The target is an NlpC/P60 family protein from Enterobacterales, possibly a single domain of it: STSEQQETGKSISRAQLRTGDLVLFRAGSTGRHVGIYLGNNQFVHASTSSGLTISSMDEPYWKKRYNEARRVLSRS

The starting binder is a nanobody of 116 residues: QLQLVESGGGLVQAGGSLRLSCTASGSADLMGWFRQGPGKEREFVAYIQWSSGSTYYADSVKGRFTISRDNAKNTLYLQMNSLKSEDTAVYYCAALEEGDNPTLVWGKGTRVTVSS

Structure prediction before any mutation:
């Protein structure tokens, strides 16, 4: 297998999103921007312009840039 | 690697108050709380951006819960007031680890039971 640090959870379809899943977008200076799904197509993220921000995955900017989602289960 | 340890859970009467703590072994800028009640899916409670102090709350807890931080102790708090039976849940601290492969780090949880 490849490096474990490059695996950050199980791939999740958009229809199966749950609160706490990571949502990743093709955005920002690095081409990768991450948020945490809150339900109701909303996610929390650190915006470069506004600090902590809640945005909608249905907004055209984020919808166009949506890449994937990942679920990281708790480890104990 | 980042580790999160919650504490402060317990049994409390409806209308009462309780403060949860989450001590982090390292730094993360976006941290918060989720909870999972009996027979329910996990749900968002509150988040804070550590660097700015900016906060956001779920509608179900807004006005009753306050998230805050103590930079000297590297500790996140959740002050829970006016508790209701529906607040009964295991509460989980969570932190976003950013980088090339971002991930969400979870604590083991602390149980809160609100008796009527």
């Amino acid at each position: 297998s490849t490096s474990e640090q490059q695996e950050t959870g199980k791939s999740i379809s958009r229809a199966q999103l749950r609160t706490g899943d990571l949502v990743l977008f093709r955005a920002g200076s690095t081409g990768r921007h991450v948020g945490i799904y809150l339900g109701n197509n909303q996610f929390v993220h650190a915006s470069t312009s506004s600090g902590l921000t809640i945005s909608s995955m249905d907004e055209p900017y984020w919808k166009k840039r949506y890449n994937e989602a990942r679920r990281v289960l708790s480890r104990s | 690697q980042l580790q999160l340890v919650e504490s402060g859970g317990g049994l409390v009467q409806a209308g009462g108050s309780l403060r949860l703590s989450c001590t982090a072994s390292g730094s993360a800028d976006l941290m918060g709380w989720f909870r999972q009640g009996p027979g329910k899916e996990r749900e968002f409670v509150a988040y804070i951006q550590w660097s700015s102090g900016s906060t956001y709350y779920a509608d179900s807890v807004k006005g009753r819960f306050t998230i805050s931080r103590d930079n000297a102790k590297n500790t996140l708090y959740l002050q829970m007031n006016s508790l209701k039976s529906e607040d009964t849940a295991v509460y989980y601290c969570a932190a976003l680890e950013e980088g090339d492969n971002p991930t969400l780090v979870w604590g083991k949880g602390t149980r809160v039971t609100v008796s009527s």

The site lies mostly on strands, where the target presents Leu22, Val34, Ile36, Leu38, Val44, Leu52 and Ile54. Neighbouring target loops contribute residues such as Arg32 and Val72. Numbering is sequential along each chain and follows no antibody scheme.

All structures and outcomes here are computed rather than measured, with effects on binding judged from predicted complexes. Each step edits the template, meaning the best nanobody so far.

Step 1. With Ser54Asp/Asn101Val/Leu104Gly, the predicted affinity falls. Leu104 rests against target Gly20 and Ile36, whereas glycine only grazes Leu22 and Val72. Asp54 keeps serine's contact with target Leu52, and Val101 gives up contacts that are already faint. Removing a hydrophobic side chain from a hydrophobic surface is a plausible cost, but the three edits cannot be separated.

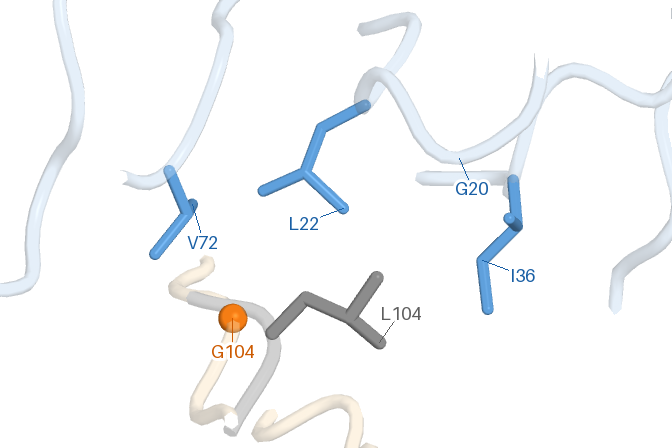
Leu104Gly near target Gly20, Leu22, Ile36 and Val72, with the old side chain gray, the new one orange and target residues blue. These views use one predicted model apiece and draw its polar contacts as dashes; the discussion ignores those that don't recur across predictions.

Step 2, Tyr47Arg: predicted binding deteriorates sharply versus the template. Tyr47 lies on target Ile36 and Val44, and the arginine variant cannot be placed on the target reliably. The likely reason is that these nonpolar side chains offer nothing to compensate a buried charge.

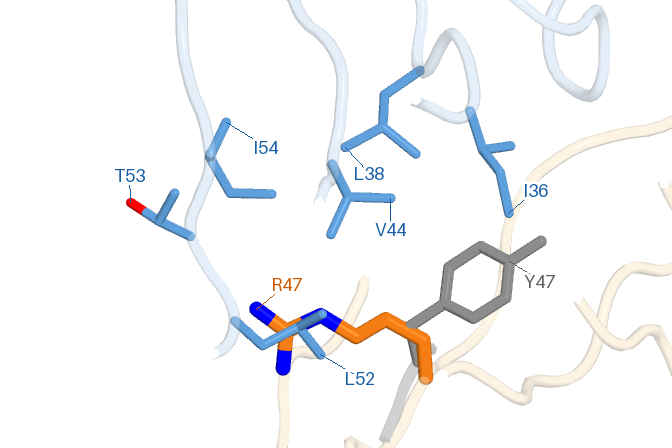
Tyr47Arg with target Ile36, Leu38, Val44 and Leu52.

Step 3. What Gln49Asn does to modelled binding is reduce it. Gln49 sits against target Gly51 and Leu52 and hydrogen-bonds to the Leu52 backbone. Asparagine carries the same amide on a chain one carbon shorter, and apparently cannot reach: the bond disappears and only glancing contacts remain.

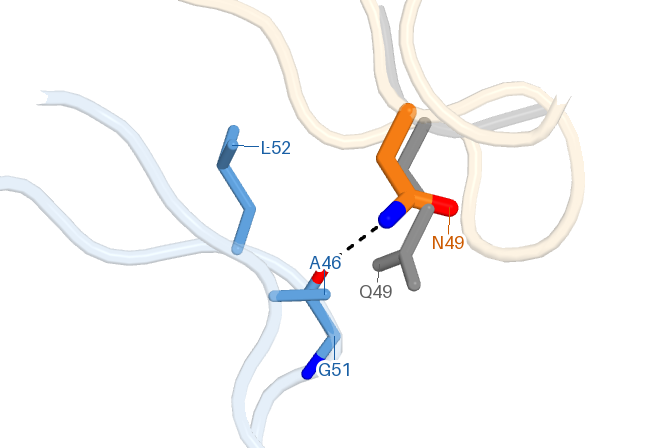
Gln49Asn beside target Ala46, Gly51 and Leu52.

Step 4. With Leu104Met, the modelled association seems to improve. Leucine contacts target Gly20 and Ile36; methionine keeps Ile36 and trades Gly20 for Leu22 and Val72. Its longer, flexible chain probably fits this hydrophobic cluster better, even though binder Leu30 loses contact with target Ile36. Met104 enters the template.

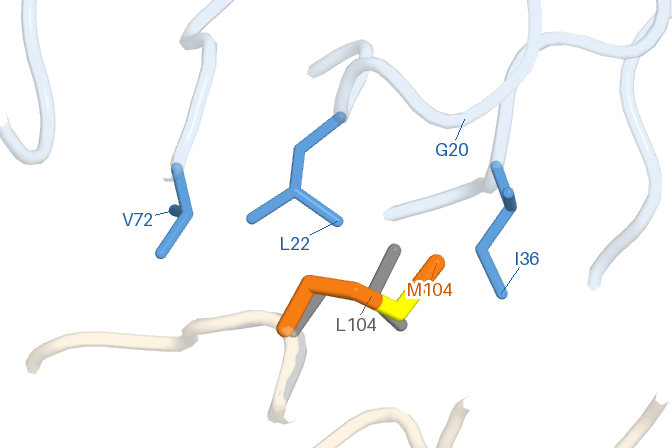
Leu104Met among target Gly20, Leu22, Ile36 and Val72.

Step 5. Ser54Met/Thr55Ile/Asp100Tyr is a non-event for predicted binding, so the template stays. Position 54 shifts from target Leu52 to Gly51, and position 55 remains peripheral. Tyr100 replaces aspartate's salt bridge to target Arg32 with a backbone hydrogen bond. The charge pair thus looks dispensable, unless the other edits offset its loss.

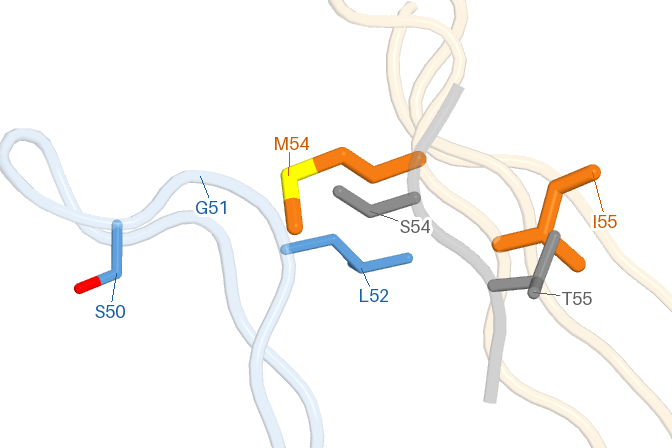
Ser54Met and Thr55Ile along target Ser50, Gly51 and Leu52.

Step 6. The Gln49Arg/Gly99Thr/Met104Leu variant is expected to bind more weakly than the template. Arg49 adds contact with target Ala46 and bonds to the backbones of Ser47 and Gly51 instead of Leu52. Thr99 finds no lasting partner, and Leu104 lacks methionine's contact with target Val72. Undoing step 4 could explain the decline, so arginine's own effect is unresolved.

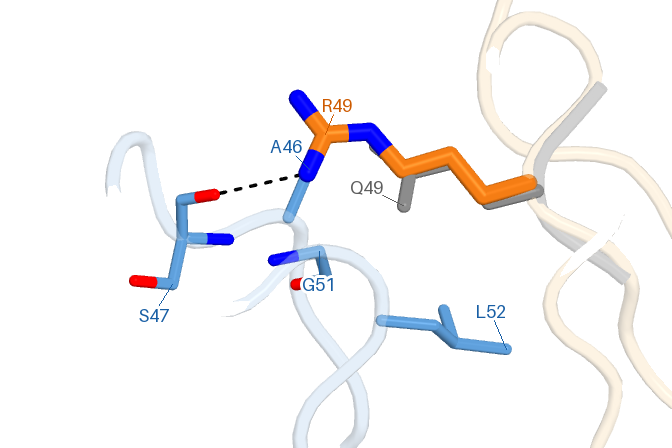
Gln49Arg facing target Ala46, Ser47, Gly51 and Leu52.

Step 7. With Gln49Ser/Leu96Gly, the computed affinity falls steeply. In the template, Gln49 engages target Gly51 and Leu52 while Leu96 covers target Val34. With both shortened, no dependable arrangement of the complex emerges. Two footholds probably go at once, though we cannot tell which matters more.

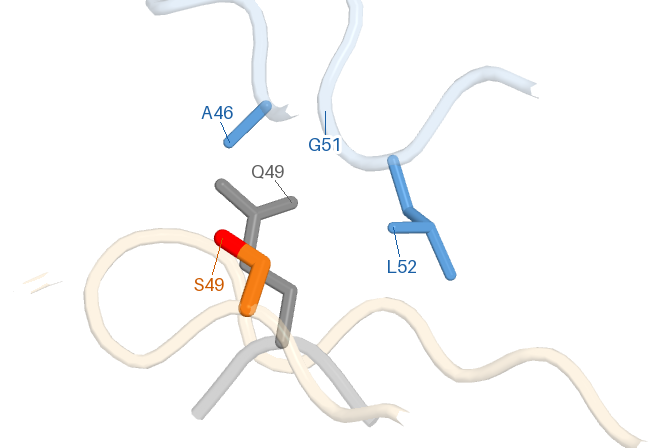
Gln49Ser with target Ala46, Gly51 and Leu52.

Step 8, Leu30Met/Tyr56Ile: predicted binding improves over the template. Met30 retains a contact with target His45 and adds Leu52. Tyr56 touches target Leu38 and Ile54, whereas Ile56 lies along Leu52, Thr53 and Ile54. The hydrogen bond to the target's Leu52 backbone also passes from binder Gln49 to Ser54. Closer aliphatic packing around this strand may be the benefit, and both edits are carried forward without either earning sole credit.

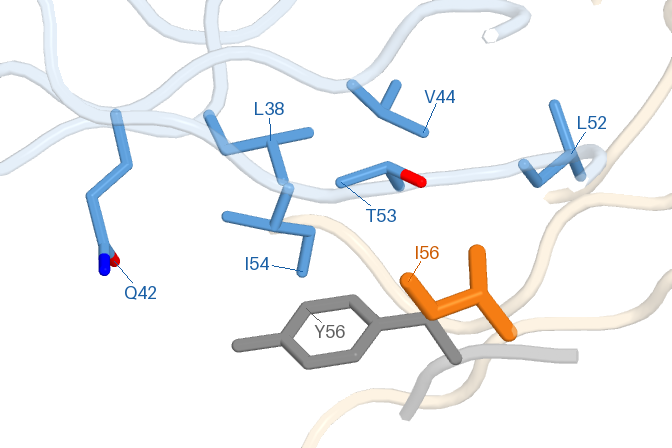
Tyr56Ile with target Leu38, Leu52, Thr53 and Ile54.

Step 9. What Ser54Gly/Ile56Pro does to computed binding is essentially nothing. Gly54 loses serine's hydrogen bond and most of its contact with the target, while Pro56 still meets target Leu52 and Ile54. Binder Tyr47 now reaches Leu52 as well, which may compensate. Neither edit is kept.

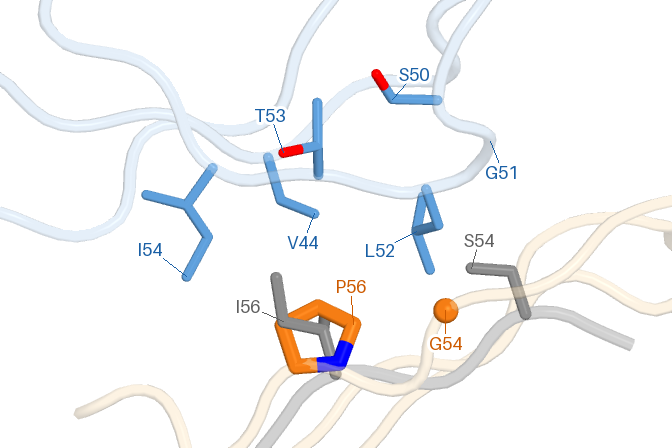
Ile56Pro and Ser54Gly beside the target stretch from Ser50 to Ile54.

Step 10. With Tyr47Trp/Met104Gly, the predicted association seems to deteriorate. Trp47 contacts target Ile36 just as tyrosine does. Gly104, however, leaves Ile36 and merely brushes target Leu22 and Val72. As in step 1, glycine here accompanies a decline, which suggests that the cluster needs filling, although neither step tests it alone.

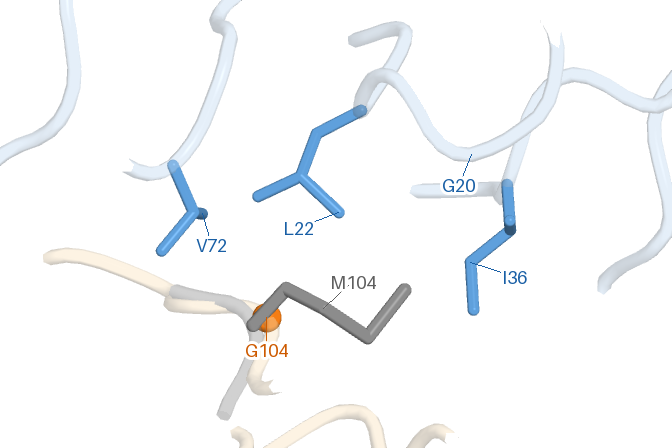
Met104Gly among target Gly20, Leu22, Ile36 and Val72.

Step 11. Ile48Val reads as a non-event for modelled binding. Both side chains only skim target Leu52, so trimming a carbon presumably changes little at the interface. The template keeps isoleucine.

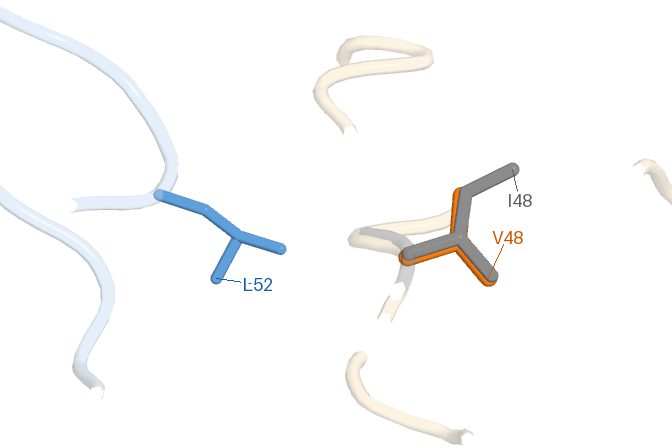
Ile48Val near target Leu52.

Step 12. The Ile48Val/Gln49Trp/Ser52His variant is expected to bind on par with the template. Gln49 by now contacts only target Leu52, while the broad indole of Trp49 also covers Ala46, Ser47 and Gly51. Binder Val48 and His52 stay at the margin. The wider coverage brings no net gain, for reasons the contacts do not reveal, and the template is unchanged.

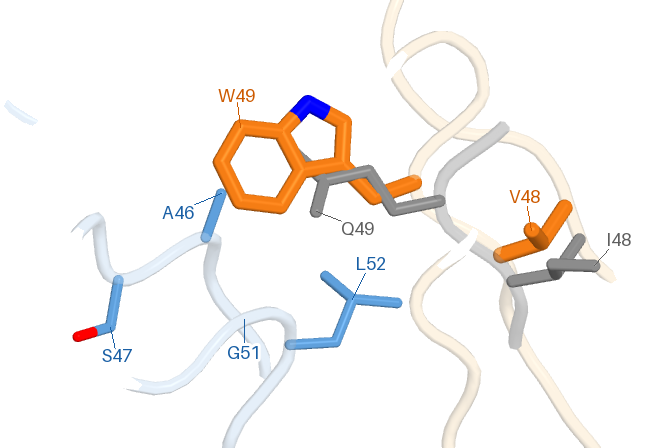
Gln49Trp and Ile48Val with target Ala46, Ser47, Gly51 and Leu52.

Step 13. With Ser54Gly/Asp100Glu, the predicted affinity stays where it is, and so does the template. Gly54 again gives up the hydrogen bond to target Leu52. Glu100 keeps the backbone bond to target Arg32 but loses the salt bridge, despite its matching charge. Neither lost interaction appears essential.

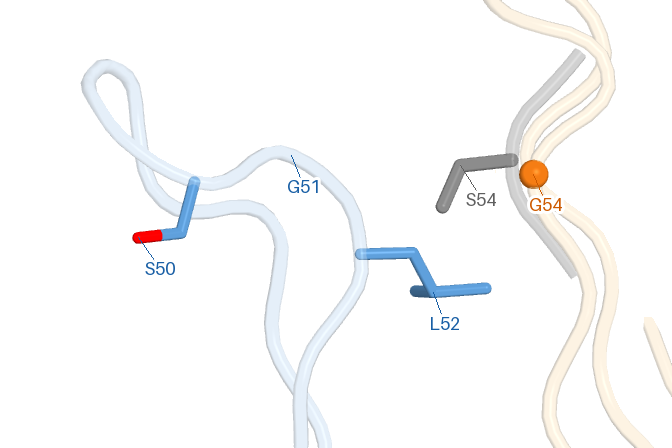
Ser54Gly next to target Ser50, Gly51 and Leu52.

Step 14, Gln49Phe: modelled binding deteriorates versus the template. Phenylalanine keeps target Leu52 and adds Ala46, but binder Ser54 ceases to lie against target Gly51 and Leu52. Perhaps the ring disturbs its neighbour without covering as much as tryptophan does. Since Ser54 seems expendable in other steps, this is a partial explanation at best.

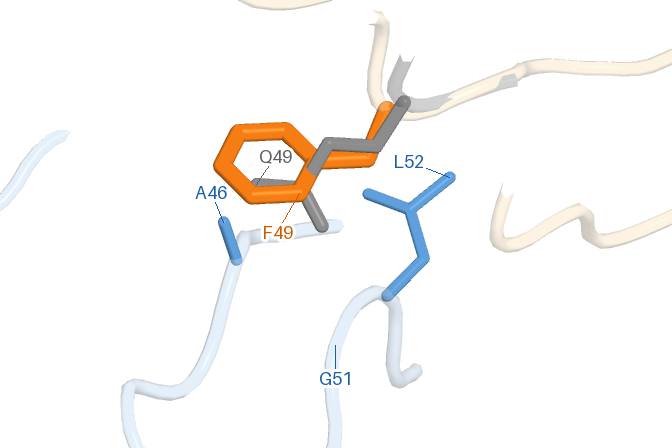
Gln49Phe facing target Ala46, Gly51 and Leu52.

Step 15. Relative to the template, Gln49His/Ser54Ile/Asp100Gly reduces predicted binding. His49 and Ile54 both stay on target Leu52, but Ile54 loses serine's hydrogen bond and its contact with target Gly51. Gly100 retains only the backbone bond to target Arg32. Similar losses are tolerated in step 13, so the contacts alone do not explain the result.

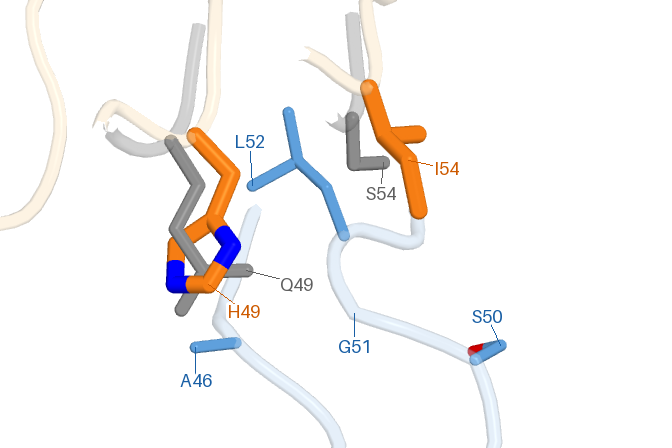
Ser54Ile and Gln49His with target Ala46, Ser50, Gly51 and Leu52.

Step 16. With Pro102Gln/Thr103Asn, the computed association seems to weaken. Pro102 nestles against target Leu24 and Val34 and makes a backbone hydrogen bond to Arg70, whereas glutamine manages only faint contacts. Asn103 exchanges threonine's bond to the target's Glu7 backbone for contact with Val72. Proline's rigid, nonpolar ring may both shape the loop and suit this surface, but either edit could contribute.

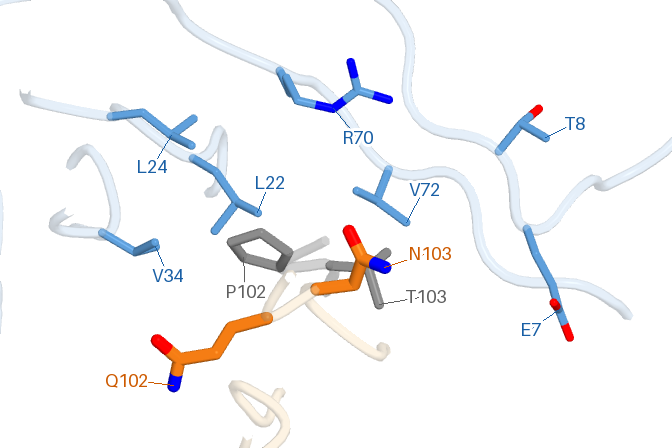
Pro102Gln and Thr103Asn near target Glu7, Leu24, Val34, Arg70 and Val72.

Step 17. Tyr47Met/Gln49Trp/Ser52His counts as a gain for predicted binding. Met47 keeps tyrosine's contact with target Ile36 and adds Leu52. Trp49 extends from target Leu52 over Ala46, Ser47 and Gly51, while His52 hardly meets the target. Step 12 shares the last two edits without a gain, and its Ile48Val is neutral alone. This points to Met47, whose flexible chain may bridge the two hydrophobic residues, possibly with help from Trp49. All three edits are kept.

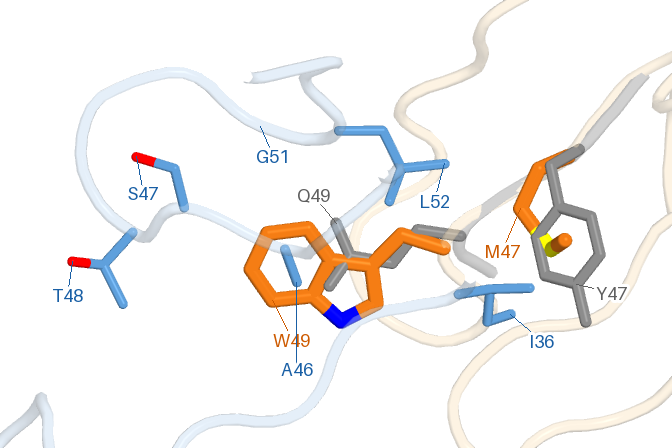
Gln49Trp and Tyr47Met with target Ile36, Ala46, Ser47, Gly51 and Leu52.

The best design overall carries Leu30Met/Tyr47Met/Gln49Trp/Ser52His/Tyr56Ile/Leu104Met. Its interface is modelled with confidence, and it is predicted to bind far better than the start: QLQLVESGGGLVQAGGSLRLSCTASGSADMMGWFRQGPGKEREFVAMIWWSHGSTIYADSVKGRFTISRDNAKNTLYLQMNSLKSEDTAVYYCAALEEGDNPTMVWGKGTRVTVSS

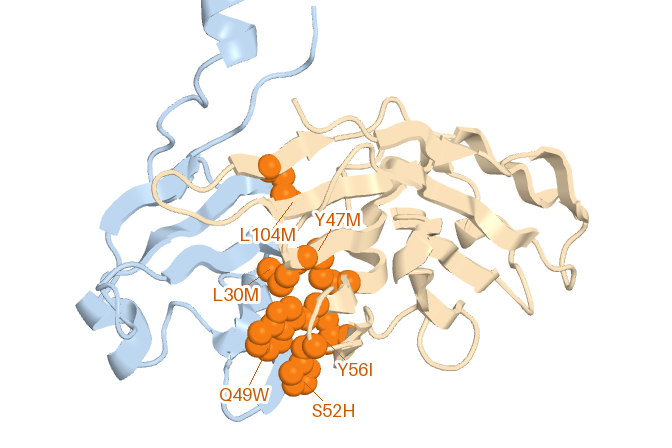
The whole final complex, with the target pale blue, the binder pale orange and side chains that differ from the start as orange spheres.

Against this target, the predictions favor hydrophobic side chains fitted closely to the strands. Binder Met104 spans target Leu22, Ile36 and Val72, and Met47 links target Ile36 to Leu52. Binder Met30, Trp49 and Ile56 gather around that same Leu52, though each arrives with other edits. Binder Leu96 and Pro102 cover target Val34, while Phe34 and Phe44 cover target Leu38. The polar side-chain interactions of binder Ser54 and Asp100 look more negotiable.

The predictions argue against arginine at binder position 47, glycine at 96 or 104, and replacing the Pro102 and Thr103 pair, with only the first tested in isolation. Position 49 is selective: glutamine and tryptophan are accommodated, while asparagine and phenylalanine each lower predicted binding. Added bulk alone is therefore not enough, and the favored pattern is flexible nonpolar side chains at 47 and 104 with the surrounding hydrophobic contacts preserved.